Mutational analysis of a nanobody against a cytochrome c-type biogenesis protein H Ig-like domain

The site poses a problem of matching mixed chemistry: valine, leucine and proline side chains lie among an arginine, glutamates and loop backbone, so a binder must cover nonpolar surface without stranding polar groups. The target is a cytochrome c-type biogenesis protein H Ig-like domain-containing protein from unclassified Elusimicrobiota, and the sequence may be one domain of it. All structures and outcomes here are computed, and none has been tested by experiment.

Target: MRARALACLAAALFAGACVPSSESAKLRVQGAITAAPHLQRKAEQSDFVLLIVAMNAGGVPVAVRRVLHPKLPLDYALTEEDLVLPGPVRGPLTVKVHASTHGQAGITTHGDLGGTHPGPVDTEAREVNIVIDREF

Starting nanobody: QVQLVESGGGLVQPGGSLRLSCAASGFALSSYPVNWYRQVPGQGLEWVTSILSEGYTFYADSVKGRFTVSRDNPKSTVSLQMNSLKPEDTGVYYCMAFRVRPRPETHWGQGTQVTVSS

A model of the two together, with the target as the first chain:
Amino acid sequence: MRARALACLAAALFAGACVPSSESAKLRVQGAITAAPHLQRKAEQSDFVLLIVAMNAGGVPVAVRRVLHPKLPLDYALTEEDLVLPGPVRGPLTVKVHASTHGQAGITTHGDLGGTHPGPVDTEAREVNIVIDREF
Amino acid sequence: QVQLVESGGGLVQPGGSLRLSCAASGFALSSYPVNWYRQVPGQGLEWVTSILSEGYTFYADSVKGRFTVSRDNPKSTVSLQMNSLKPEDTGVYYCMAFRVRPRPETHWGQGTQVTVSS
């Protein structure tokens, strides 16, 4: 059903026209990561690793990019090169960052930092900006 | 020749532990993110955990704090330590390795049965 918006307008031409568009295979999310003023100094510690994570509606990570030695503000992109699951990526996505010295994004340790882009993110989106504004 | 093979499943009482293993042969697992899924009777596949090639991990909320995934790249294995097992953890556990470069490649294991019952 969701694959039918524009692709099914082409269905009048051939049987293959109801095939989902190639958009479902593309991932290109771009934006900048900054820190809230009270976290700026901590977020720039050289031993921090940033994980930039896109999660699907089910909360499953679909793409992850790791940044060593982060220097803020940081321009980032998530693309097909960052996929950790096969198959087409479907929105809406949640895009967030986790900063830590331990590298285990599934375990939050005291002193870790984080931030989430507000609102849903399409699979191709610009200005997906994230402010690191949480300390755990 | 190219395989992922799960092992370590079995029958265990609630509160018990099991350690699953996912071993690759015919290819080097070190460059692959590895994912664990489980199939609960009457349901589809449920994502459980992921471990990236560099060792970063992600867990489903239902298993956080009870399960630990790890990798041993020289041995081309990934392990899933499952503690404090519940009847709800019963299912067939599959490992899956996927990477994008140099070309997209997906490898699935055949699954190993985990049964948690009194």

Numbering is sequential along each chain and follows no antibody scheme. Each mutant is made from, and compared with, the best design so far, called the working design. Mutations are always in the binder.

1. L52T changes a CDR2 leucine that rests against target V64 and V84. The mutant is predicted to underperform the working design. It cannot be placed reliably on the target, so its contacts are unknown. A hydroxyl may sit poorly beside these valines, but that is conjecture. L52 stays.

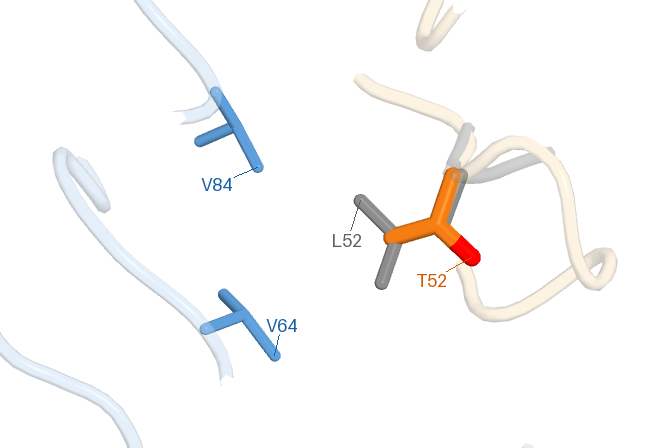
L52T, overlaid on the earlier pose near target V64 and V84, with the old side chain gray, the new one orange and target residues blue. In every panel, a dashed line is a polar contact in that particular model; some don't hold up in repeat predictions, and the text doesn't count them.

2. F98I replaces the CDR3 ring that lies along target loop residues L83, V84, L85 and P86. The mutant's affinity is estimated to be far lower than that of the working design. No dependable pose emerges. Isoleucine is nonpolar too, but probably lacks the breadth to cover this loop. F98 stays.

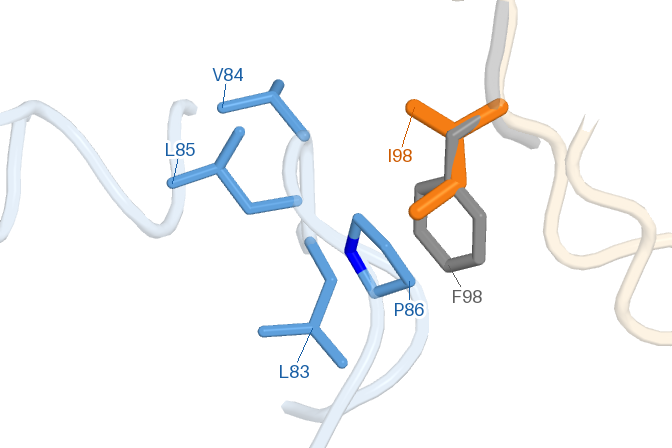
F98I, overlaid on the earlier pose, with target L83, V84, L85 and P86.

3. Y56Q alters a CDR2 tyrosine that contacts target L51, R66 and G103 and hydrogen-bonds to R66. Following this mutation, the complex is predicted to be much less stable, and its geometry is uncertain. Glutamine can form hydrogen bonds, so the likelier loss is the ring, which can lie against both a leucine and an arginine. Y56 stays.

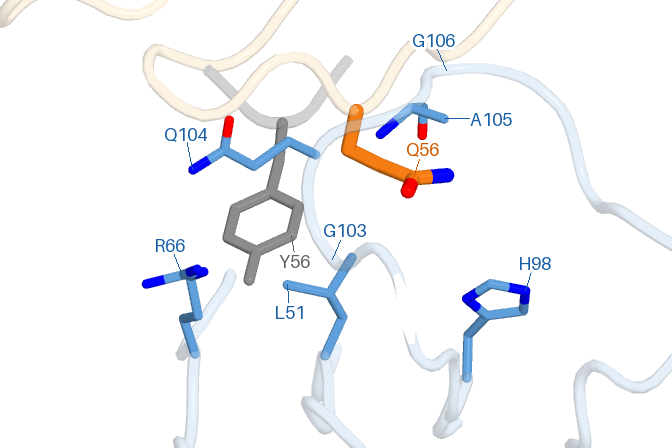
Y56Q with nearby target residues, including L51, R66 and G103.

4. L52I and F98L together alter the contacts with target V64 and V84 and with the L83–P86 loop. The double mutant is predicted to fall far short of the working design. It has no reliable pose, and this comparison cannot divide the loss between the mutations. Neither is kept.

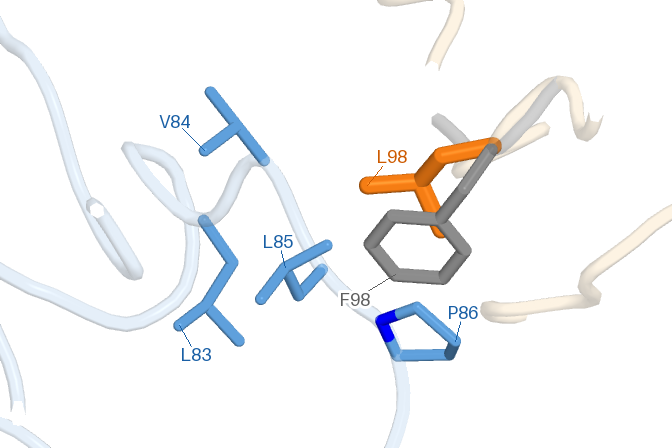
F98L, overlaid on the earlier pose, with target L83 through P86.

5. S50L replaces a CDR2 serine that has no persistent contact with the target. The estimated affinity is far higher than that of the working design. L50 reaches target P61 and V84, and binder Y59 gains contact with target I107. Leucine probably fills a nonpolar gap that serine leaves open. This mutant becomes the working design.

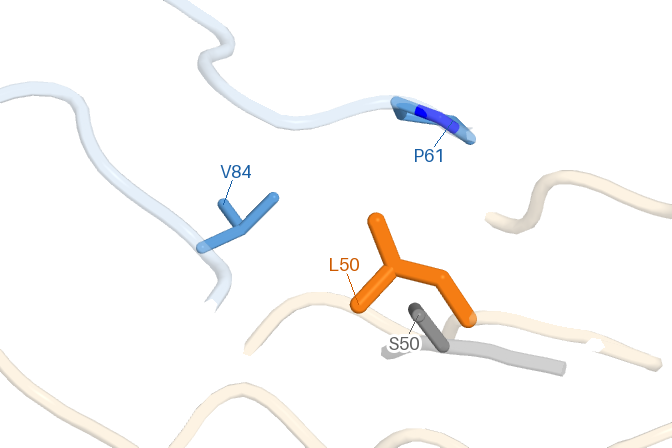
S50L with target P61 and V84.

6. F58Y adds a hydroxyl to the CDR2 ring that sits against target V53, P61 and V64. The modelled complex is much less stable. Y58 keeps those partners and also meets target M55, so the loss is not one of coverage. The hydroxyl may be buried among nonpolar groups with no hydrogen-bond partner. F58 stays.

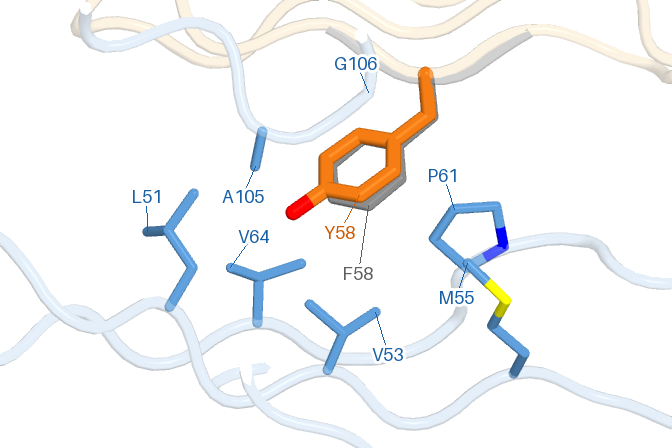
F58Y, with the old binder overlaid on the new pose, among target residues including V53, M55, P61 and V64.

7. L52F enlarges the side chain facing target V64 and V84. The mutant is predicted to perform far below the working design. F52 touches the same valines, while binder T57 gains a hydrogen bond to the backbone of target G106 and binder Y59 loses target I107. The ring may be too bulky, shifting the rest of CDR2. The mutation is dropped.

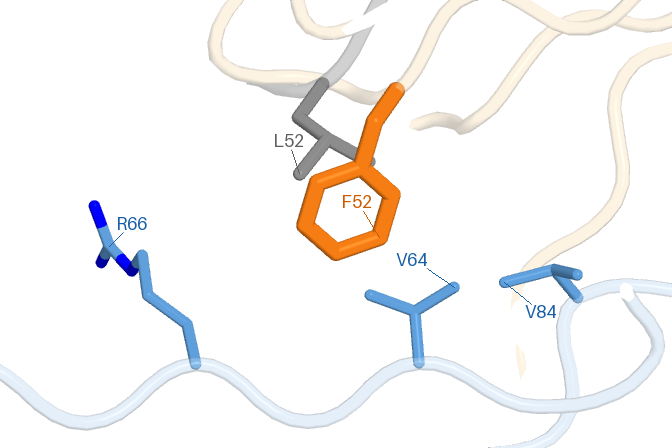
L52F with target V64, R66 and V84.

8. N35F replaces a CDR1 asparagine that hydrogen-bonds to the backbone of target V84. Affinity is estimated to be lower than that of the working design. F35 contacts target V84 and L85, and binder W47 picks up target G59. The added contact apparently does not repay the lost bond, which a phenyl ring cannot make. N35 stays.

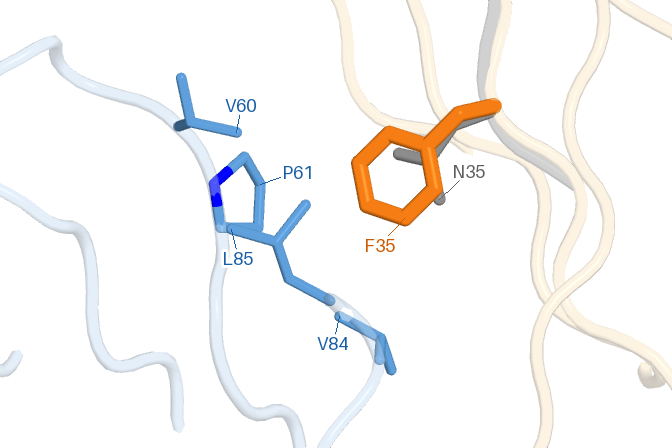
N35F with target V60, P61, V84 and L85.

9. P104R changes a CDR3 proline with no lasting target contact. Following this mutation, the complex is predicted to be more stable. R104 only grazes target E80 and L83, which is too little to explain the gain. Attraction to the nearby glutamate or a freer CDR3 backbone could contribute. The mutation joins S50L in the working design.

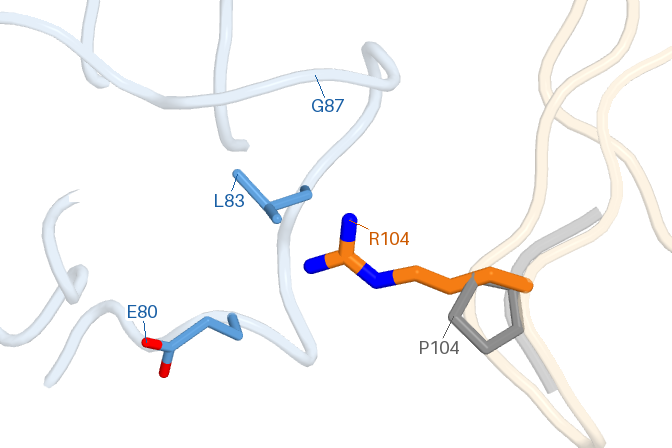
P104R with target E80, L83 and G87.

10. L52G removes a side chain that now contacts only target V64. The mutant is predicted to perform about like the working design. G52 makes no stable contact. Binder Y56 gains target V64 but loses R66 and G103, binder R101 gains contact with target E81, and the salt bridge from binder E54 to target R66 disappears. Neighbours seem to compensate, suggesting that L52 is dispensable in this background. The working design is unchanged.

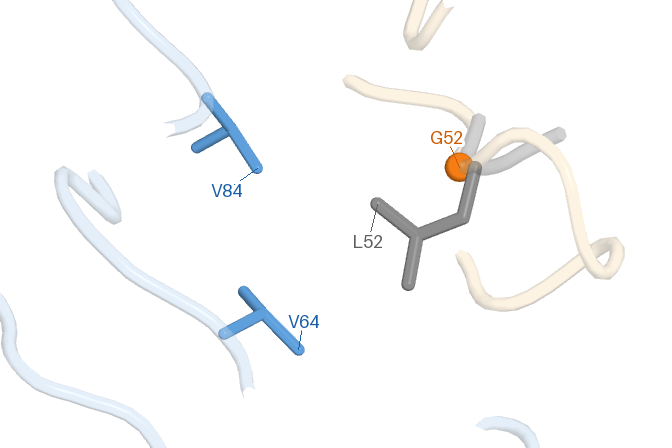
L52G with target V64 and V84.

11. L50A shortens the leucine lying against target P61 and V84. The estimated affinity is far lower than that of the working design. A50 no longer holds contact with the target, although binder L52 regains V84. Alanine and serine both fare poorly here, which suggests that the position needs reach as well as nonpolar character. L50 stays.

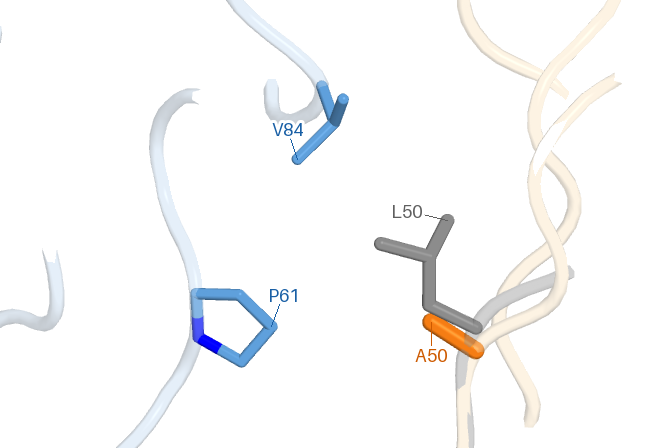
L50A with target P61 and V84.

12. L52F is tested again, now alongside binder R104, replacing the leucine that touches target V64. The complex is predicted to be much less stable. F52 contacts both V64 and V84, so touching more of the target does not itself help. Since glycine is tolerated, crowding is a plausible cause. The mutation is dropped.

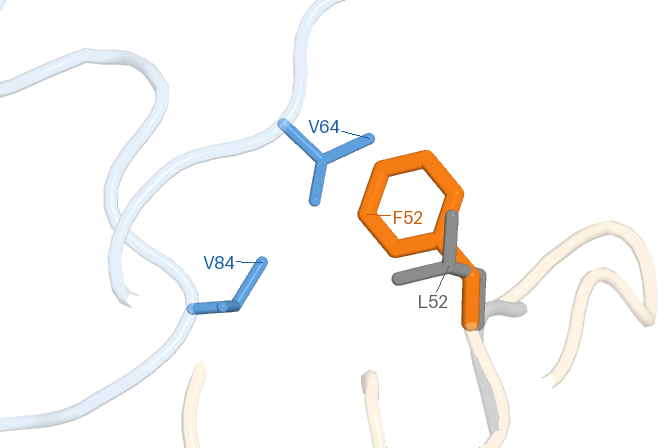
L52F, with the old binder overlaid on the new pose, beside target V64 and V84.

13. F98L, this time alone, replaces the ring spanning target L83 through P86. The mutant is predicted to underperform the working design by a wide margin. L98 retains V84, L85 and P86 but loses L83. As with isoleucine, a smaller aliphatic side chain seems unable to replace the broad aromatic face. F98 stays.

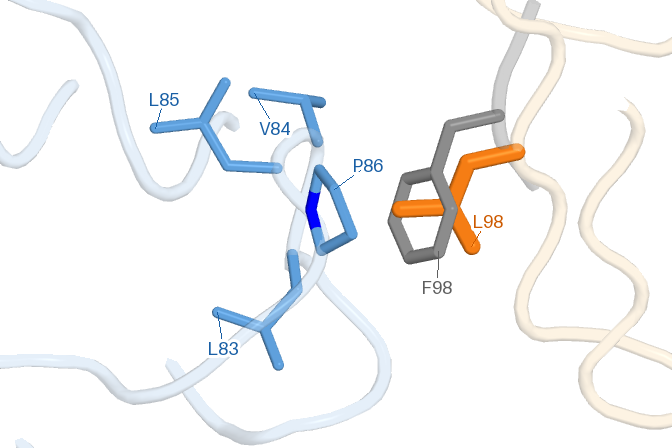
F98L with target L83, V84, L85 and P86.

14. T57L and Y59I are made together in CDR2. T57 forms backbone-to-backbone hydrogen bonds with target G103, A105 and G106, and Y59 contacts target G106 and I107. The estimated affinity is close to that of the working design. L57 keeps the bonds to A105 and G106 and touches target Q104, while I59 retains I107. Backbone pairing probably depends little on the side chain, though offsetting effects cannot be excluded. Neither mutation is kept.

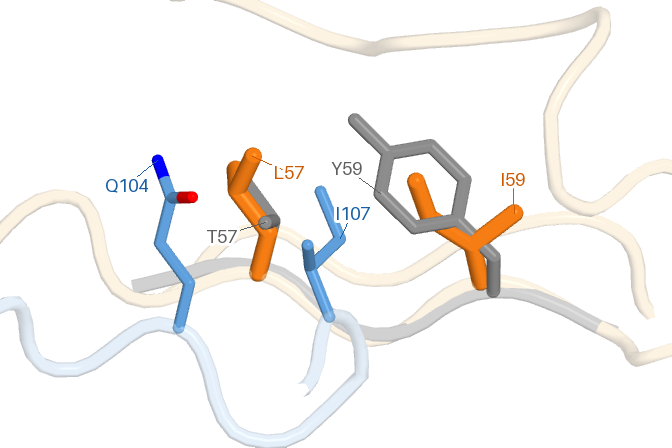
T57L and Y59I, with the old binder overlaid on the new pose, beside target Q104 and I107.

15. P33H and L52I change a CDR1 proline that currently has no consistent target contact and the leucine touching target V64. Following these mutations, the complex is predicted to be more stable. H33 rests against target V84, while I52 only brushes V64 and V84. The salt bridge from binder E54 to R66, the backbone bond from binder T57 to G106 and the contact of binder F58 with A105 are lost. Better coverage of V84 may outweigh these losses, but neither mutation is tested alone, so neither can take the credit. Both are kept.

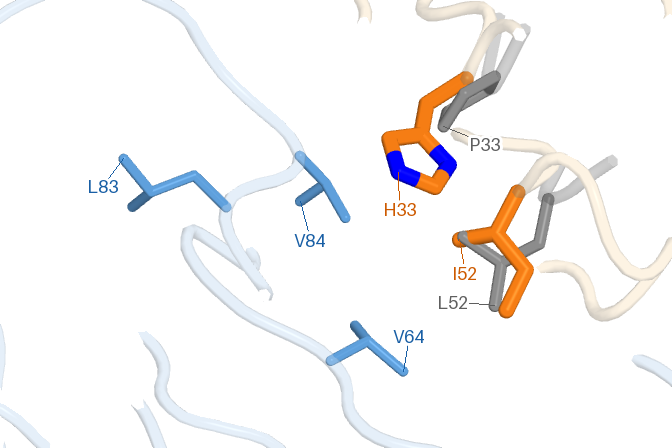
P33H and L52I with target V64, L83 and V84.

The best design overall carries P33H, S50L, L52I and P104R. It is predicted to bind far better than the starting nanobody, and its interface is modelled with confidence.

Final nanobody: QVQLVESGGGLVQPGGSLRLSCAASGFALSSYHVNWYRQVPGQGLEWVTLIISEGYTFYADSVKGRFTVSRDNPKSTVSLQMNSLKPEDTGVYYCMAFRVRPRRETHWGQGTQVTVSS

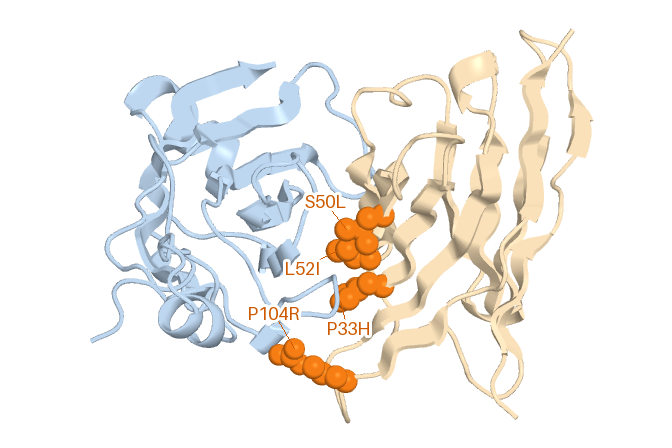
The final complex, with the target pale blue, the binder pale orange and side chains that differ from the start as orange spheres.

The predictions favor a binder that closely covers the target's nonpolar surface around P61, V64 and V84. The main positions are binder 50, with leucine reaching P61 and V84; 98, with phenylalanine along L83–P86; 58, with phenylalanine against V53, P61 and V64; and 56, with tyrosine against L51 and R66. Asparagine at 35 supplies a hydrogen bond to the V84 backbone. Arginine at 104 is favored despite scant contact, and histidine at 33 is supported only together with isoleucine at 52. Binder W47, M96, V100 and the R101 salt bridge to target E81 also appear in the final interface, but their importance is untested.

The predictions argue against small residues at 50, isoleucine or leucine at 98, a ring hydroxyl at 58, glutamine at 56 and phenylalanine at 35. Position 52 tolerates glycine in a later design, but phenylalanine is strongly disfavored there, and threonine is disfavored in the starting background. Added contact appears useful where it fills a gap without crowding its neighbours or giving up the hydrogen bond to V84.